Mutating a minibinder against an SCP-like protein

The starting design is a 64-residue minibinder that meets its target with a helix, a long loop and a short terminal strand. The target is an SCP-like family protein from a hydrothermal vent metagenome, possibly just one domain of it. All structures and binding outcomes here are computational predictions, not measured results.

Target sequence: MLKFQNKITILLASLLFAGCSASSIKDEIVKDNVPIKENNVINNLTSDIDRAVSRHNEIRAEVFNGSSVVWSDTVATTAQDYANYLANTGNWEHDISSGYGENLYVTSENPSYEEAINYWYQEKKNYNYENNSCNGTCGHYTQIIWKDTTEIGCGKAIYTTGNMKNWTVVVCRYNPAGNYIGDRPY

Starting design: MPELSKEAMRAFFKEIRKEDFRRQREALKRSGDPRRPLYGLMAKVTEEALENLEDEEDDDEYSL

A model of the two together, with the target as the first chain:
Amino acid sequence: MLKFQNKITILLASLLFAGCSASSIKDEIVKDNVPIKENNVINNLTSDIDRAVSRHNEIRAEVFNGSSVVWSDTVATTAQDYANYLANTGNWEHDISSGYGENLYVTSENPSYEEAINYWYQEKKNYNYENNSCNGTCGHYTQIIWKDTTEIGCGKAIYTTGNMKNWTVVVCRYNPAGNYIGDRPY
Amino acid sequence: MPELSKEAMRAFFKEIRKEDFRRQREALKRSGDPRRPLYGLMAKVTEEALENLEDEEDDDEYSL
Repeated sequence: MLKFQNKITILLASLLFAGCSASSIKDEIVKDNVPIKENNVINNLTSDIDRAVSRHNEIRAEVFNGSSVVWSDTVATTAQDYANYLANTGNWEHDISSGYGENLYVTSENPSYEEAINYWYQEKKNYNYENNSCNGTCGHYTQIIWKDTTEIGCGKAIYTTGNMKNWTVVVCRYNPAGNYIGDRPY
Repeated sequence: MPELSKEAMRAFFKEIRKEDFRRQREALKRSGDPRRPLYGLMAKVTEEALENLEDEEDDDEYSL
């Protein structure tokens, strides 16, 4: 049940329709009459999305030029749906049937997407580019720097049950998927 | 239920990572498709490498 963005949009629309003098207020109200709380929520969500994209592209720029990712609402909706599934079932597992690449992160704190990305980025120290090998875990990092990936989307949810109750899961998905066997990230 | 100890949580996540690796390997073998992507993994990771990860994890953050 991911209607948070829809509820925000509905609330803003209902505020705009509240007055019978909407035509005369229209030009001046946009900035002054939008509730600060709703603007702050929209700005915070947009900032988290923008940082997720920028942080991926900063990391990618360390190893190649020219192959940037963009946010996809379609990919992000699937990531949010899966985050909700995990949180509502108490599960900690990949959706290996989705057709997207997927990175998962869970914490007892209230994470941003960027915090998850920085956690995955720490795997860079384990990755050896010359022979395309890994000493430890690398697959989150190699998905971030997968040059053929063009779209990302993320979602998050708070667990309601299981061992991780009250923890937050972050799901980021990648299209096309990376980490194909036999291929290099770049 | 009582909160799991730090050690129990660490063990829980470590065991799921091993099981996830096995599950992905079995799905790949069953499909016969060498183009199947891996999720959170590189093709050259081994169970031995996963067992040696315990010192690098934070008690309140995990990935898969």

On the binder's helix, Phe13 rests against the target's Trp92, Val106, Met164 and Trp167. In the loop, Tyr39 lies along the target's His94 and Ile96, while Met42 sits among target residues including Tyr127, Cys138 and Thr142. The strand pairs with the target's backbone at Val106 and Leu104. This design is the initial running best, against which a variant is compared.

The variant F12Y+E56H+E57S is neither favored nor disfavored by the calculation. Tyr12 keeps the contact with the target's Asn163 but loses Met164, His56 gains a hydrogen bond to the target's Tyr119, and Ser57 gives up a faint touch on that ring. The changes may be individually small or may cancel.

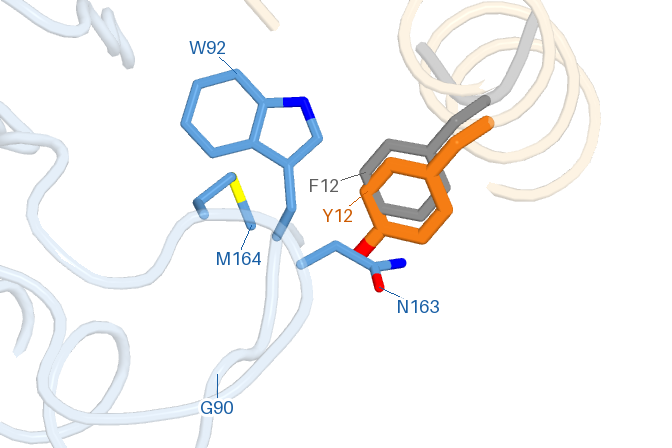
F12Y near the target's Asn163 and Met164, with the old side chain gray, the new one orange and target residues blue. Dashes in these pictures mark polar contacts in a single prediction; some don't hold up in repeat predictions, and the text doesn't count them.

D60N+E61K is favored by the calculation and becomes the running best. The binder's Asp60 lay close to the like charge of the target's Glu109. Neutral Asn60 keeps the backbone bonds and adds hydrogen bonds to the target's Ser108 and Glu109. Lys61 loses the glutamate's hydrogen bond to the target's Tyr105, but still lies against Tyr105 and Tyr119 and forms a salt bridge with Glu109. Relief of charge repulsion is a likely explanation, though the two mutations cannot be credited separately.

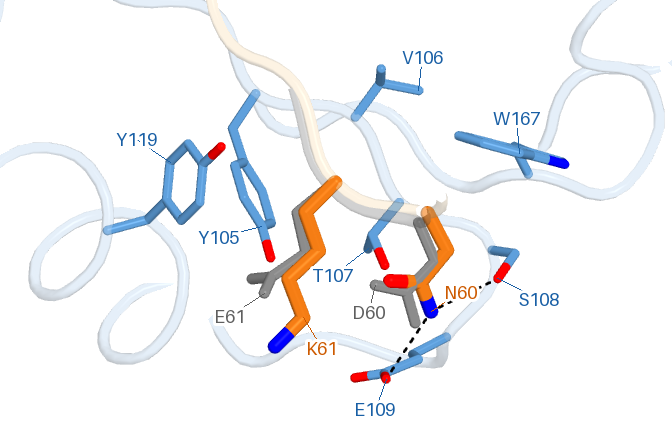
D60N and E61K with the target's Tyr105, Ser108, Glu109 and Tyr119.

The calculation strongly disfavors P37I+D59Q, for which it finds no reliable binding arrangement. The binder's Pro37 had rested on the target's Ala177 and Tyr180, whereas Asp59 only grazed Trp167. Proline restricts the backbone and may hold the loop in shape, but its role is not isolated here.

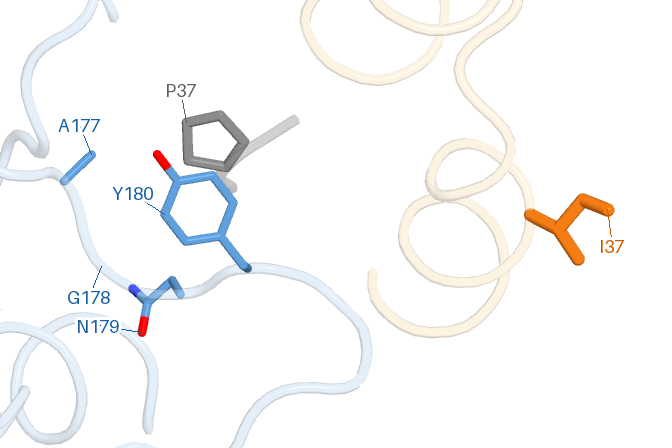
P37I, laid onto the earlier design's pose, beside the target's Ala177 and Tyr180.

F13E+M42G+S63N is also strongly disfavored, and the model cannot place it with confidence. Glu13 brings a charge to a position that faced hydrophobic target residues, Gly42 removes a well-surrounded side chain, and Asn63 enlarges a residue beside the target's Tyr119. Either of the first two could plausibly undo the interface.

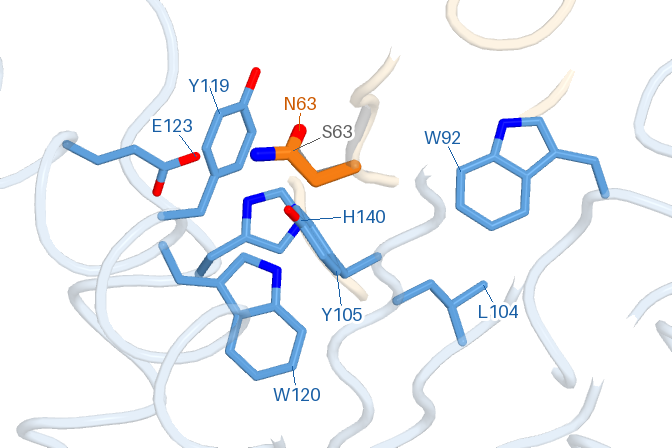
S63N with the target's Tyr105, Tyr119, Trp120 and His140.

With Q24T+Y39S, the calculation goes heavily against the variant. Position 24 makes only glancing contact before and after. Ser39, however, loses the tyrosine's packing and hydrogen bonds at the target's His94 and Ile96, and the binder's Met42 loses hold of the target's Tyr127, Asn132 and Ser133. Serine is probably too short to secure this stretch of loop.

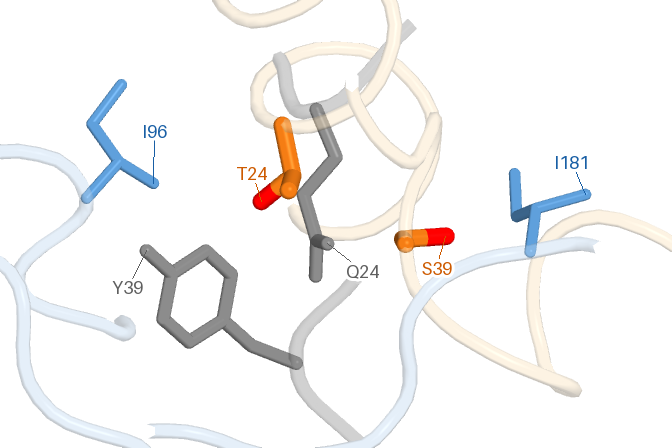
Y39S and Q24T near the target's Ile96 and Ile181, with the old binder laid onto the new pose.

F12M+Y62E is disfavored. Met12 touches the target's Asn163 but not Met164. Glu62 preserves the strand pairing, but trades the tyrosine's contact with the target's Trp167 for one with Trp92, and the binder's Lys61 loses its salt bridge. A carboxylate among tryptophans seems a poor substitute for a ring, although Met12 may share the blame.

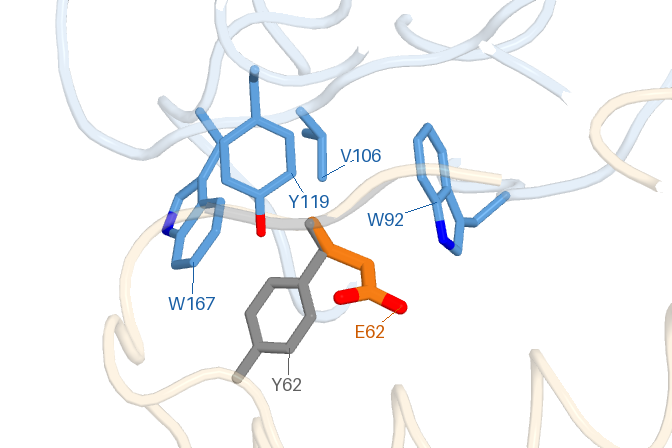
Y62E with the target's Trp92, Val106 and Trp167.

The calculation disfavors F13V+R36Y. Tyr36 retains the arginine's hydrogen bond to the backbone of the target's Ile96. Val13 only brushes the target's Trp92 and Met164 and no longer reaches Val106 or Trp167. Contacts also shift at binder positions 39, 60 and 61, but the simplest reading is that valine, though hydrophobic, is too small.

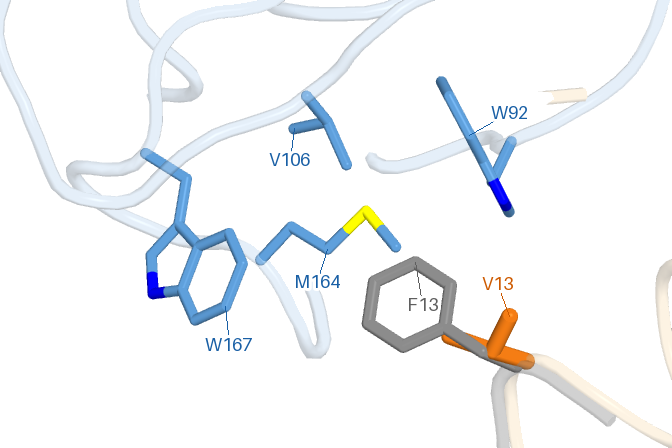
F13V facing the target's Trp92, Val106, Met164 and Trp167.

F12L+M42L+L64M is disfavored by a wide margin. Leu12 loses the target's Met164. Met64 reproduces the leucine's contacts with the target's Trp92, Glu93, His94 and Leu104, as well as its backbone bonds. The clearest local loss is at Leu42, which makes only weak contacts where methionine fitted closely, perhaps because a branched side chain suits the site less well.

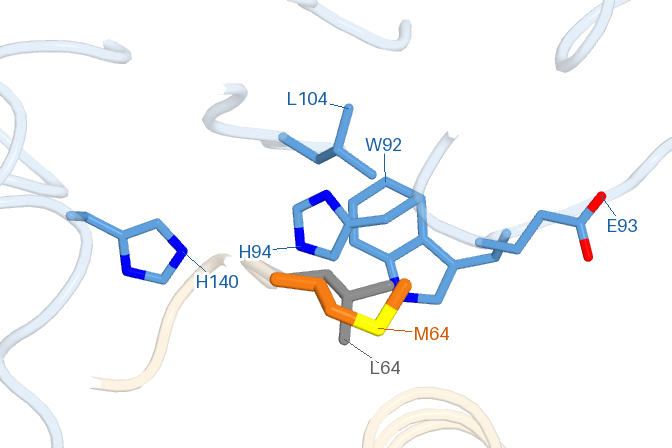
L64M among the target's Trp92, Glu93, His94, Leu104 and His140.

F12Y+L64W is strongly disfavored as well. Tyr12 again loses the target's Met164, but it was tolerated earlier, which casts suspicion on Trp64. The tryptophan keeps the backbone bonds and most of the packing, losing the target's Glu93. Elsewhere, the binder's Phe13 parts from the target's Trp167, and its Asp20 approaches the like charge of Glu93. The bulky ring may be pushing the binder out of position.

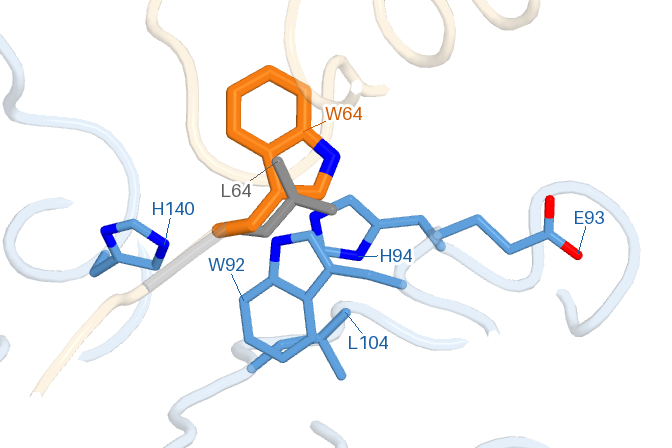
L64W with the target's Trp92, Glu93, His94, Leu104 and His140.

The calculation favors R17N+Y39K, and both mutations are carried forward. Arg17 hardly met the target, whereas Asn17 hydrogen-bonds to its Trp92. Lys39 leaves the target's Ile96 but stays against His94, reaches the acidic Asp95 and Glu102, and hydrogen-bonds to the backbone of Ser98 and Tyr100. A long, positive side chain appears well matched to these surroundings, though Asn17 may contribute too, as may the binder's Asp20, which now bonds to the target's His94.

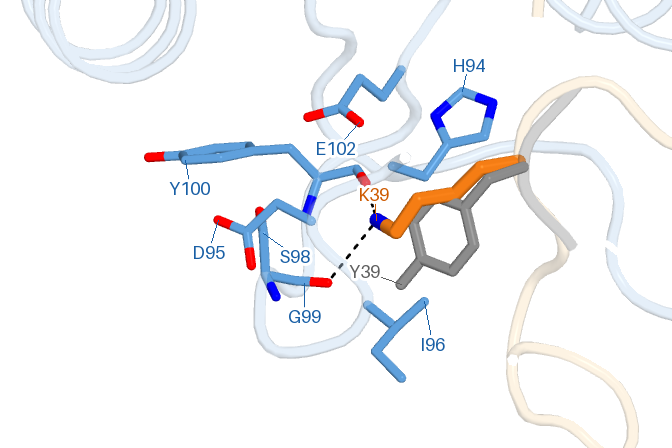
Y39K with the target's His94, Asp95, Ser98, Tyr100 and Glu102.

M42F+E56P leaves the calculation essentially unchanged, so the running best stays. Phe42 touches the same target residues as methionine, suggesting that the site accepts a flat ring. Pro56 gives up a hydrogen bond that Glu56 had come to make with the target's Tyr119, at no evident net cost.

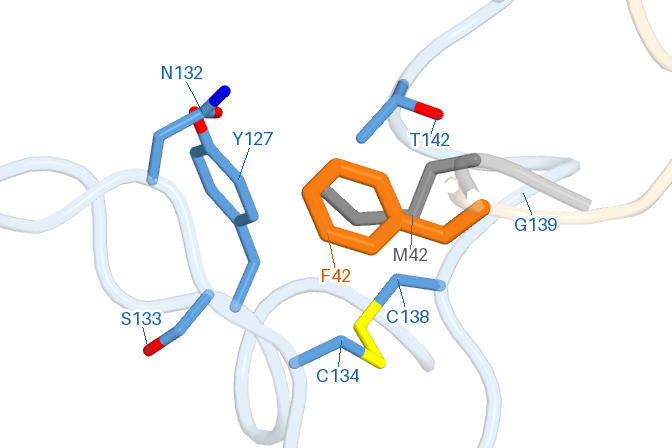
M42F among the target's Tyr127, Asn132, Cys134, Cys138 and Thr142.

M42P+K61R is disfavored. Pro42 touches the target's Cys134, Cys138 and Gly139 but falls short of Tyr127, Asn132 and Thr142. Arg61 keeps the positive charge and adds contact with the target's Thr107, while losing a backbone hydrogen bond to Tyr119. The underfilled site at position 42 is a plausible cause, but the arginine cannot be cleared.

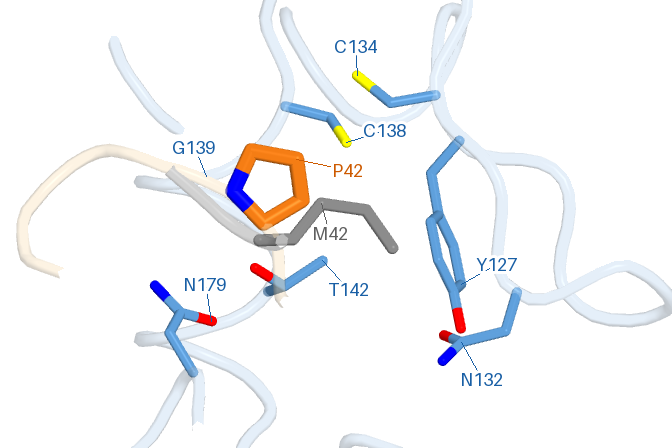
M42P with the target's Tyr127, Asn132, Cys134, Cys138 and Gly139.

R36Y+K44P+S63A is favored by the calculation and takes over as the running best. Tyr36 loses the arginine's hydrogen bond to the target's Ile96 and makes only light contacts. Pro44 rests on the target's Ile181 and Ala63 on Tyr119, as their predecessors did, so these contacts do not explain the gain. Nearby, the binder's Arg35 gains a backbone bond with the target's Ile181, while Met42 loses some packing. The loop may have settled into a more suitable shape.

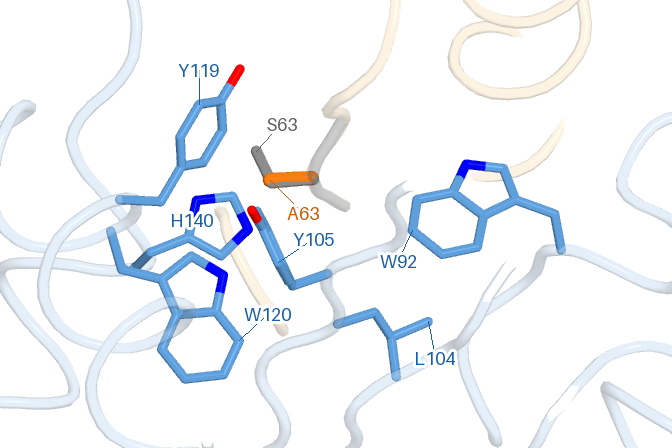
S63A beside the target's Tyr105, Tyr119, Trp120 and His140.

The calculation has no clear preference between D58N+A63I and the running best, which is kept. Asn58 loses the aspartate's hydrogen bond to the target's Tyr119. Ile63 extends beyond Tyr119 to the target's Tyr105, Trp120 and His140. There is evidently room for it, but the added packing brings no net predicted gain in this pairing.

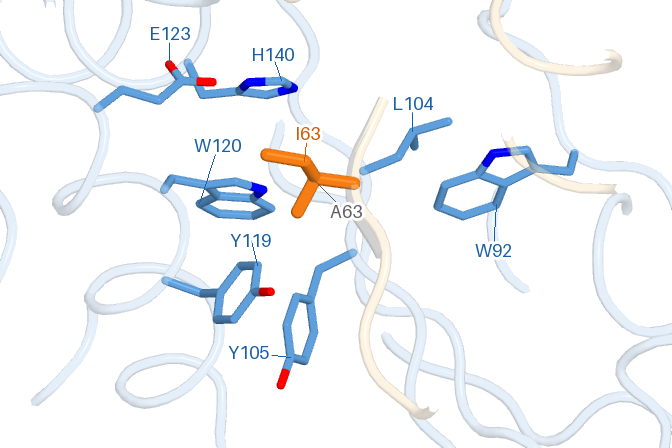
A63I with the target's Tyr105, Tyr119, Trp120 and His140.

A27E+M42F likewise comes out about level and is not adopted. Glu27 lies against the target's Ile96, which alanine only skimmed, and Phe42 restores contacts with the target's Ser133 and Cys134. Touching more of the target does not by itself improve the prediction.

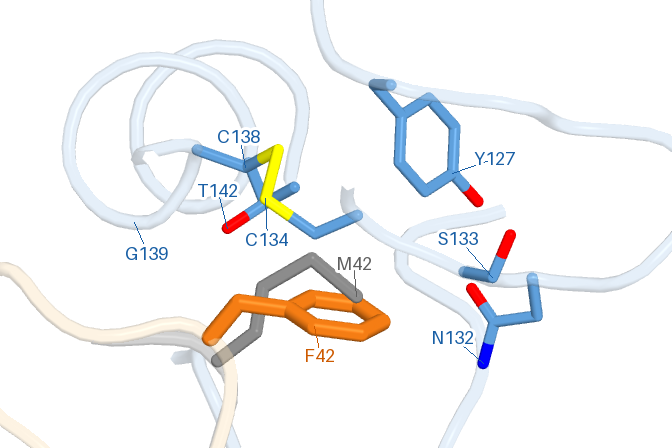
M42F with the target's Tyr127, Ser133, Cys134, Cys138 and Thr142.

F13V+L41M+M42F is disfavored by the calculation. Met41 keeps the backbone bond to the target's Asn179, and Phe42 fills its site as it did in the neutral variants. Val13 once more loses the target's Val106 and Trp167. Since both variants containing it fare worse, the missing ring at position 13 is the likeliest cause.

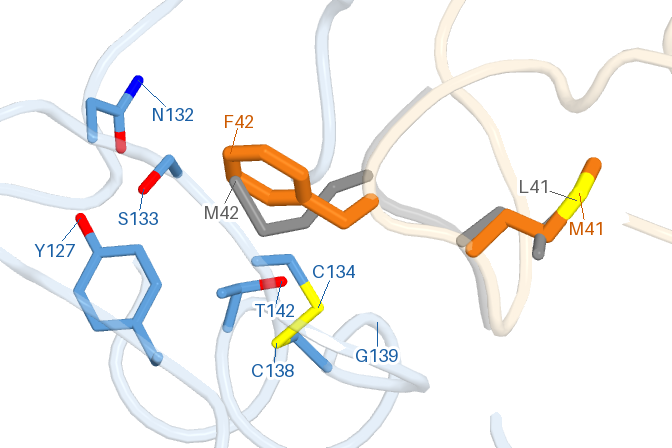
M42F and L41M near the target's Tyr127, Asn132, Cys138 and Thr142.

The best design overall is therefore the one carrying R17N+R36Y+Y39K+K44P+D60N+E61K+S63A. The calculation strongly favors it over the start and predicts its interface with confidence.

Final design: MPELSKEAMRAFFKEINKEDFRRQREALKRSGDPRYPLKGLMAPVTEEALENLEDEEDDNKYAL

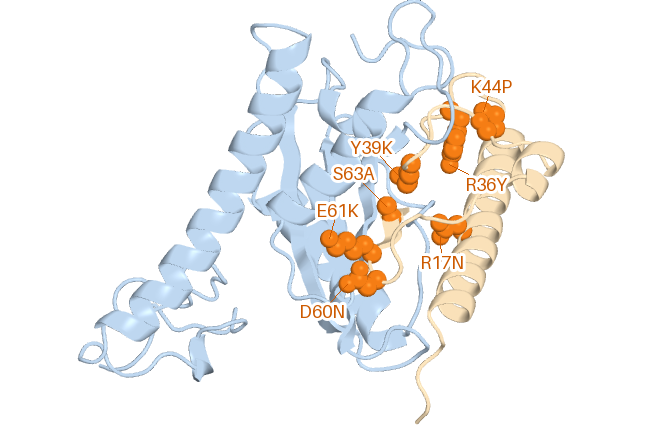
The whole final complex, with the target pale blue, the binder pale orange and side chains that differ from the start as orange spheres.

Because mutations were tested in groups, the lessons for single positions are inferences. The predictions favor a large hydrophobic ring at binder position 13, against the target's Trp92, Val106, Met164 and Trp167, rather than valine or glutamate. In the loop, they favor keeping Pro37, a long side chain such as lysine at 39 near the target's Asp95 and Glu102, and methionine or phenylalanine at 42. Variants with serine at 39, or with glycine, proline or leucine at 42, fare worse. Asn17, Tyr36 and Pro44 belong to favored combinations, though their separate contributions are unknown.

At the binder's far end, the predictions favor neutral Asn60 and positive Lys61 over acidic residues near the target's Glu109, although the salt bridge itself does not persist in the final model. They also favor a strand that pairs with the target's backbone, with tyrosine rather than glutamate at 62, alanine or isoleucine at 63, and leucine rather than bulky tryptophan at 64.